The target was an acylphosphatase from Arachnida.

Target sequence: MYTSTAISSASTYHVSSISSSSPINRVLVQIDFEVFGDFSGVYFTKYAKEMSEKLGLKGWVMLSRRGTVIGQIQGEKEKIDEMALWLRLQGSPGSRIEHANFTNWQIIDSITYRNFSIRF

Starting nanobody, numbered sequentially along the chain: EVQLVESGGGLVKPGGSLRLSCAASGFTISMHFMAWFRQAPGKEREFVSAISFSGFRFYADSVKGRFTISRDNAKNSLYLQMNSLRAEDTAVYYCARLGSLRLSFSVSDVDYWGQGTLVTVSS

All structures and binding outcomes described here were computational predictions, and none was measured.

## Mutant F33P

In CDR1 of the starting nanobody, the first template, F33 formed a backbone-to-backbone hydrogen bond with target S17 and rested against S17 and L85. Proline sent computed binding sharply down, and no reliable complex was modelled. Proline has no amide hydrogen to donate, so it probably disrupted the backbone pairing as well as removing the ring's packing.

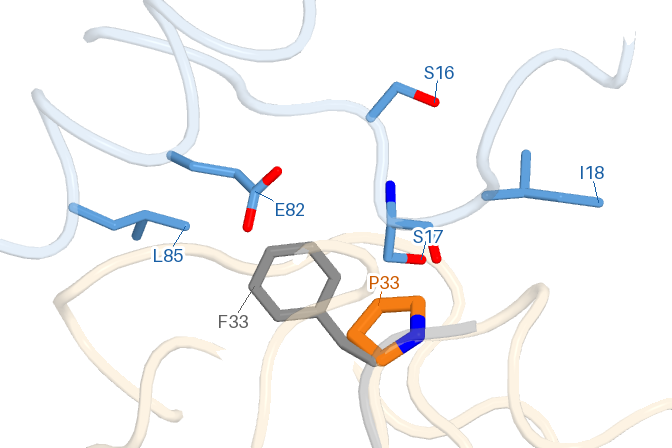
F33P overlaid on the template pose near target S17 and L85, with the old side chain gray, the new one orange and target residues blue. These views use one predicted model apiece and draw its polar contacts as dashes; the discussion ignores those that don't recur across predictions.

## Mutant L103D

L103 in CDR3 sat among target Y13, V15, A84, L85 and F102. The aspartate mutant was expected to be a far weaker binder. It could not be placed with confidence, plausibly because burying a charge among nonpolar side chains is costly.

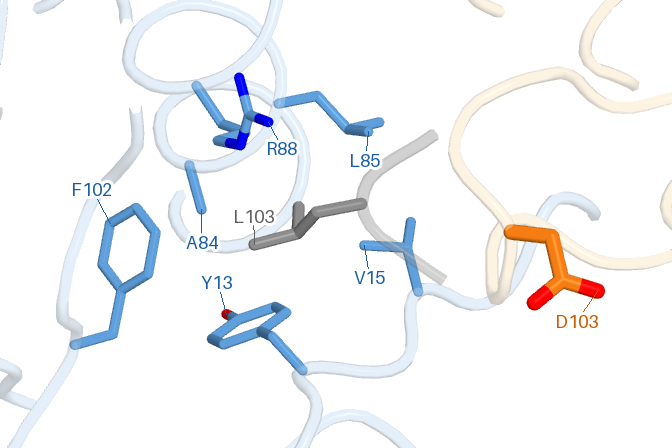
L103D overlaid on the template pose, with target Y13, V15, A84, L85 and F102.

## Mutant S54T

S54 in CDR2 was hydrogen-bonded to target K79 and E82. The predicted effect of threonine was strongly negative, and the binding geometry became uncertain. Although threonine retains a hydroxyl, its extra methyl group may have crowded the site or turned that hydroxyl away from its partners.

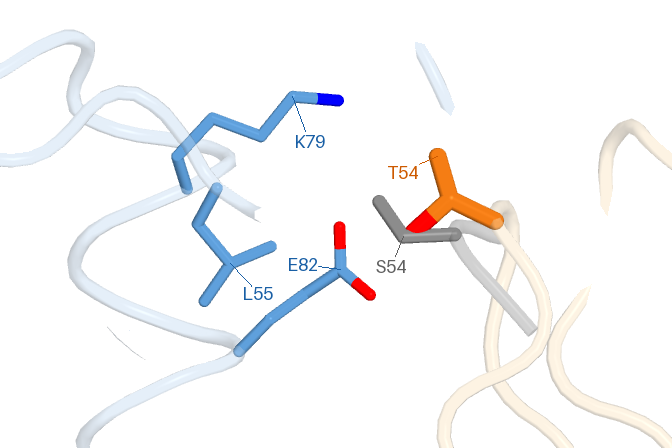
S54T overlaid on the template pose, with target L55, K79 and E82.

## Mutant F58S

Serine replaced F58, a CDR2 residue lying against target L85, W86 and Q90. Predicted binding was much weaker, with no dependable arrangement of the two chains. A small polar residue presumably could not cover this largely hydrophobic helix surface.

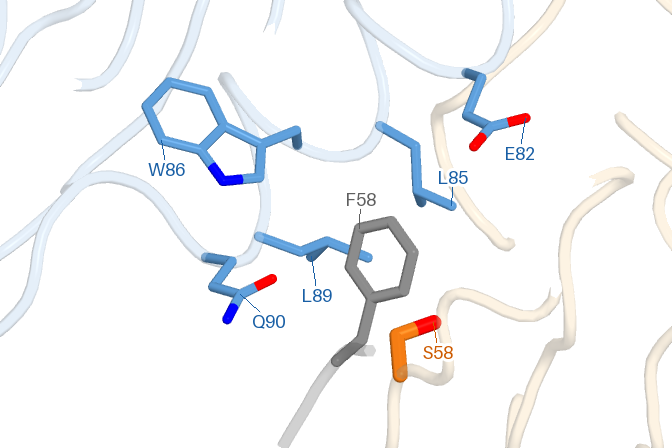
F58S beside target L85, W86, L89 and Q90.

## Mutant F53V

F53 in CDR2 touched target S17, I18, S19, E78 and E82. With valine, computed binding went up, and this mutant became the template. V53 contacted only target S19, while binder F33 gained packing against target E82. The bulky ring may have suited these mostly polar surroundings poorly, despite its wider contacts.

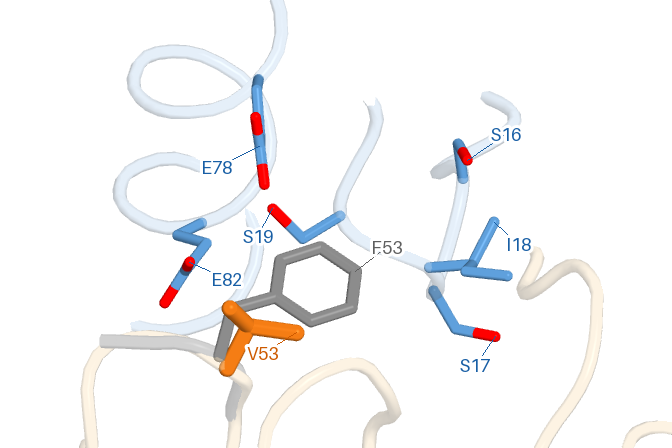
F53V with target S17, I18, S19, E78 and E82.

## Mutant L101V

L101 in CDR3 paired its backbone with that of target V15 and packed against V15, S17 and L85. Shortening it to valine was expected to hurt considerably. The backbone bond survived, but V101 packed only against target L85. Lost reach was the likely cause, and a new contact between binder L103 and target R88 evidently did not compensate.

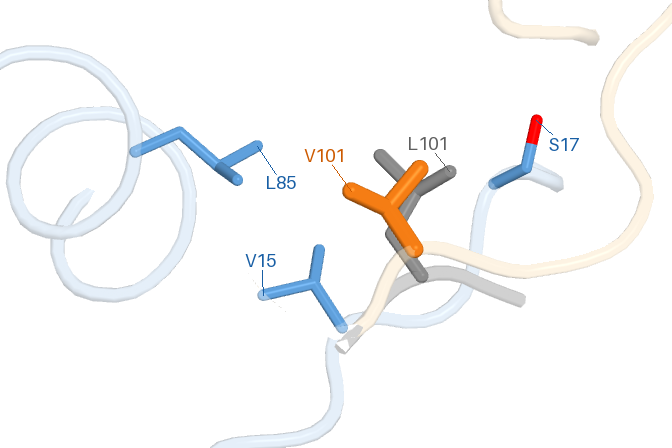
L101V with target V15, S17 and L85.

## Mutant L101W

The same leucine, between target V15, S17 and L85, was next exchanged for tryptophan. Computed binding fell steeply, and no credible complex emerged. The indole was probably too large, which, taken with the valine result, suggested a space closely matched to leucine.

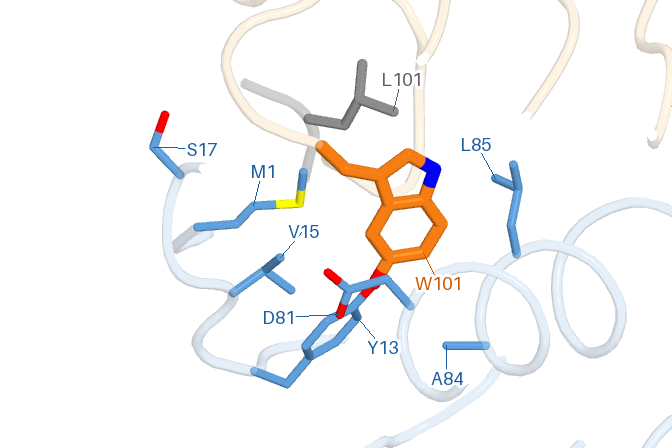
L101W with target Y13, V15, S17 and L85.

## Mutant H32Y

H32 in CDR1 leaned on target I18. Tyrosine had a positive predicted effect and joined F53V in the template. Y32 still touched I18, binder F33 gained a further hydrogen bond to target S17, and the bond from binder G99 to S17 became backbone-to-backbone. The larger ring may have seated this target loop more favorably.

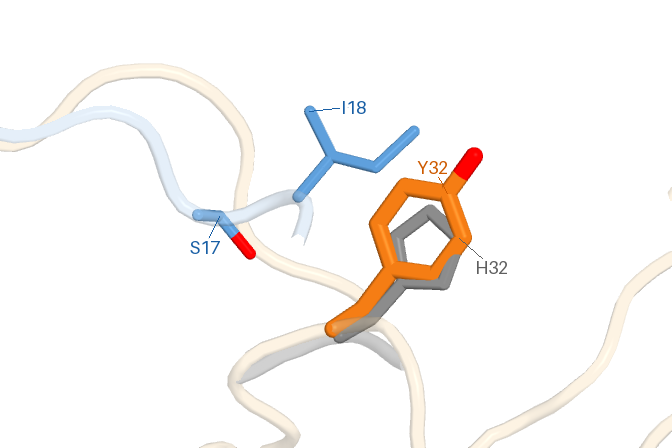
H32Y beside target S17 and I18.

## Mutant V53K

Lysine replaced binder V53, which touched only target S19. Predicted binding was essentially unchanged, so valine was retained. K53 formed a salt bridge with target E78, hydrogen-bonded to the backbone of S16, S17 and I18, and packed more widely, while binder L103 gained a backbone pairing with target Y13. The cost of desolvating and immobilizing lysine may have cancelled these gains.

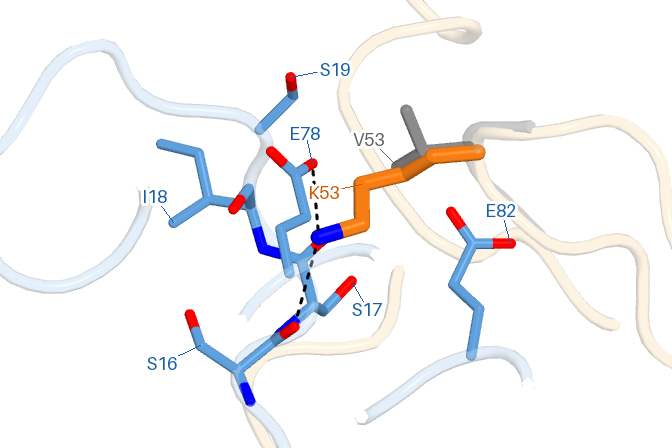
V53K with target S16, S17, I18, S19 and E78.

## Mutant S100R

S100 in CDR3 only grazed target H14 and V15. Arginine was expected neither to help nor to hurt, and was not carried forward. It lay against H14, a contact that was probably too peripheral to matter.

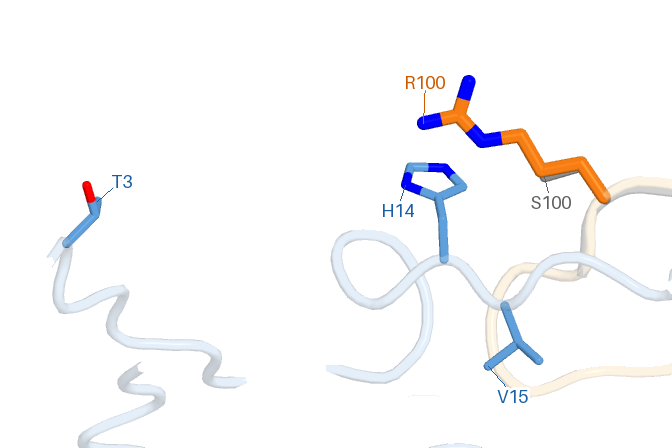
S100R near target T3, H14 and V15.

## Mutant M31S

M31 in CDR1 held target S19 through both packing and a hydrogen bond between backbones. Replacement with serine made predicted binding much weaker. The hydrogen bond remained but the packing disappeared, suggesting that the long methionine side chain made its own contribution.

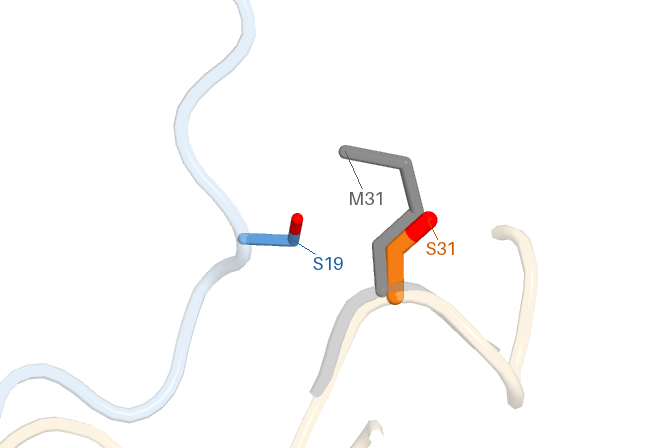
M31S beside target S19.

## Mutant F105L

F105 in CDR3 rested on target L89. For leucine, the predicted effect was large and negative, and the nanobody could not be positioned reliably. Hydrophobicity alone seemed insufficient here, and the reach or flat face of the ring may have been needed.

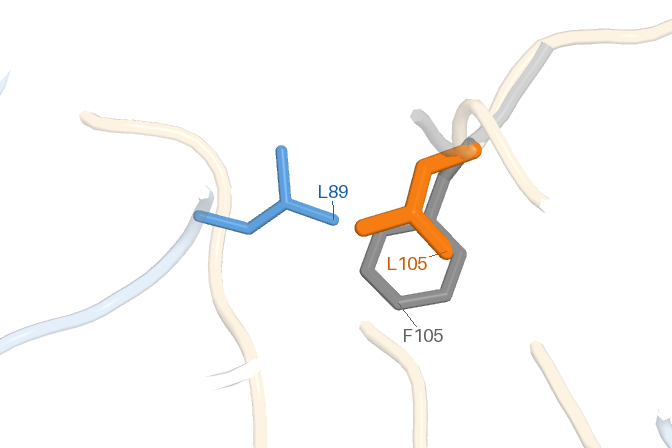
F105L overlaid on the template pose, with target L89.

## Mutant F56S

F56 in CDR2 covered target M51, L55 and W86. The serine mutant was expected to bind far more weakly. No trustworthy pose was obtained, probably because serine offered this hydrophobic patch too little nonpolar surface.

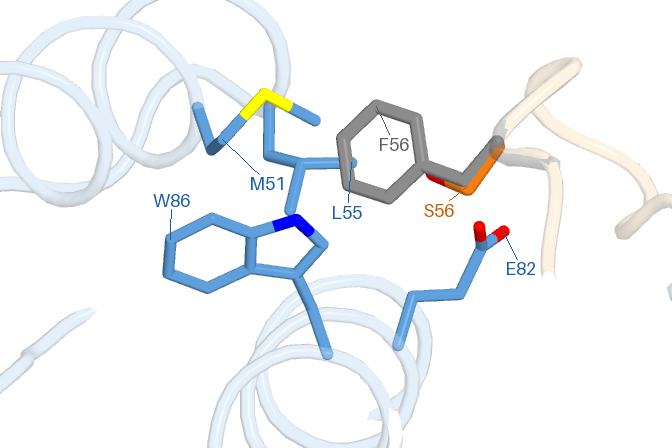
F56S overlaid on the template pose, with target M51, L55 and W86.

## Mutant F56V

Valine then replaced the same phenylalanine over target M51, L55 and W86. Predicted binding was stronger, and the template became F53V+H32Y+F56V. V56 kept the M51 and W86 contacts but lost L55, and binder S52 gained packing against target E82. Together with the serine result, this suggested that the site needed nonpolar character but accommodated a compact side chain more easily.

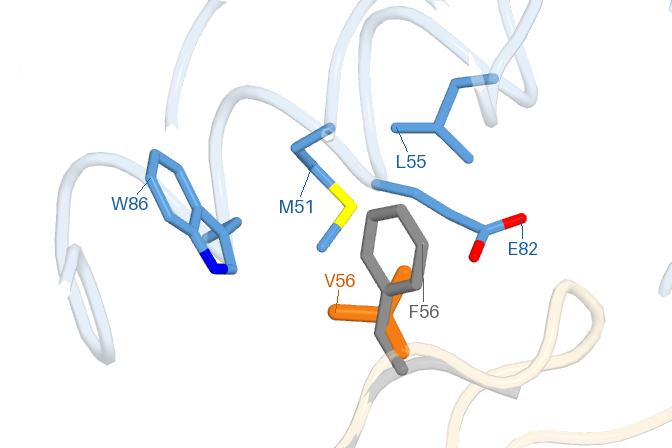
F56V with target M51, L55, E82 and W86.

## Mutant R102M

R102 in CDR3 lay against target H14. Computed binding dropped markedly with methionine, although that contact persisted. Binder F58, L101 and L103 lost packing against target L89, L85 and A10, respectively, while L103 gained a backbone hydrogen bond to target R88. Arginine may have supported the loop's conformation, but its direct contact did not explain the result.

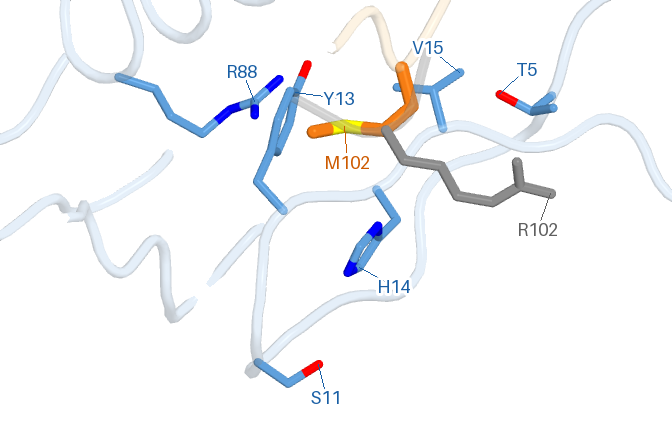
R102M with target Y13, H14, V15 and R88.

## Mutant L103Y

In the current template, binder L103 was surrounded by target A10, Y13, A84, L85 and F102. Tyrosine was expected to hurt greatly. The pose shifted, leaving Y103 against target Y2 and R88, and CDR1 lost its backbone pairing with target S17 and S19 and its contact with I18. The pocket probably could not accept a larger ring with a polar tip.

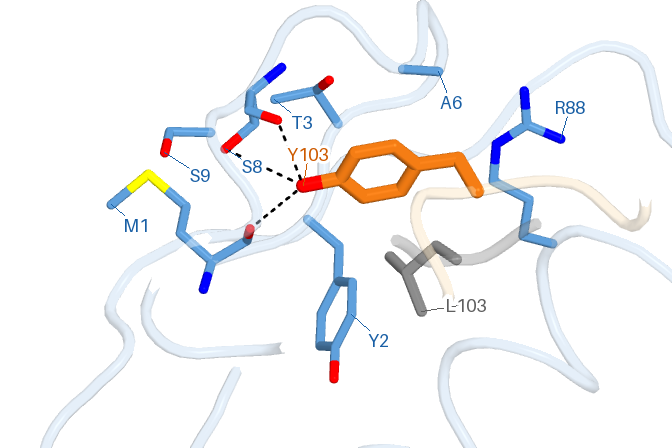
L103Y with target Y2 and R88.

## Mutant L103F

Phenylalanine was also placed at binder position 103, where leucine met target A10, Y13, A84, L85 and F102. Predicted binding was weaker, though less severely than with tyrosine, and leucine stayed. F103 occupied the pocket, exchanging target A10 for R88, but binder M31 and F33 lost their backbone pairings and V53 lost target S19. Extra bulk in the pocket may have disturbed the fit elsewhere.

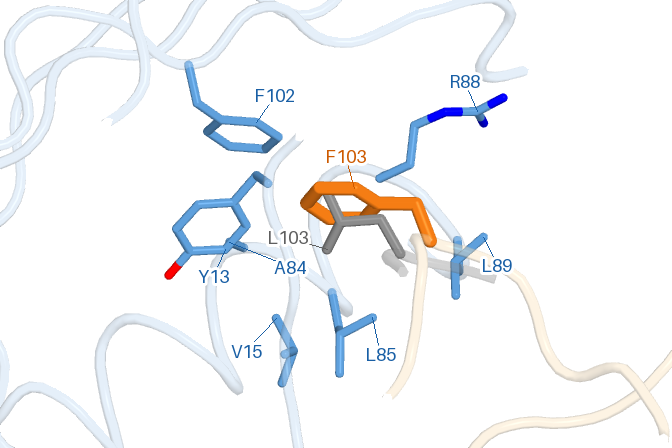
L103F with target Y13, A84, L85, R88 and F102.

## The resulting design and the target's preferences

The best design in the series was H32Y+F53V+F56V, which was expected to be a much stronger binder than the starting nanobody and had a confidently modelled interface.

Final sequence: EVQLVESGGGLVKPGGSLRLSCAASGFTISMYFMAWFRQAPGKEREFVSAISVSGVRFYADSVKGRFTISRDNAKNSLYLQMNSLRAEDTAVYYCARLGSLRLSFSVSDVDYWGQGTLVTVSS

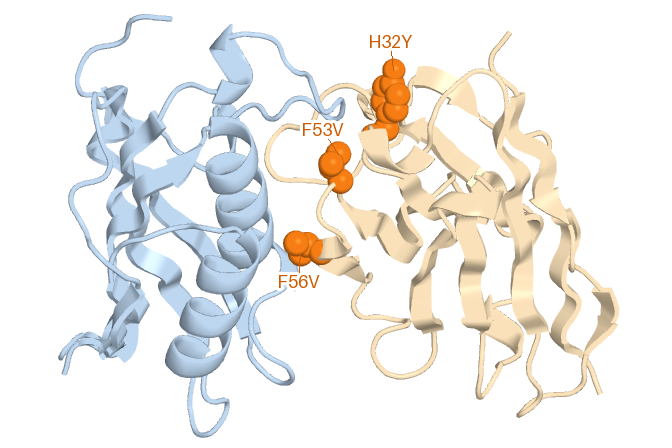
The whole final complex, with the target pale blue, the binder pale orange and the side chains of H32Y+F53V+F56V as orange spheres.

The predictions favored a binder that gripped the target's loop through its backbone and covered the neighboring helices with nonpolar side chains. Binder M31, F33, G99 and L101 paired with the backbone at target V15, S17 and S19, supported by methionine at 31, tyrosine at 32 and arginine at 102. Against the helices, the preferred binder residues were leucine at 101 and 103, phenylalanine at 58 and 105, and a compact hydrophobic valine at 56, while the small S52 and S54 hydrogen-bonded to target E82. Position 53 did better with valine or lysine than with phenylalanine, and position 100 accepted serine or arginine.

The predictions argued against proline at 33, threonine's branching at 54, serine at 31, 56 or 58, methionine at 102, and leucine in place of the ring at 105. They also disfavored resizing 101 and putting a negative charge or an aromatic ring at 103. Overall, they favored side chains whose size and polarity matched their site, and additional contacts alone did not ensure stronger computed binding.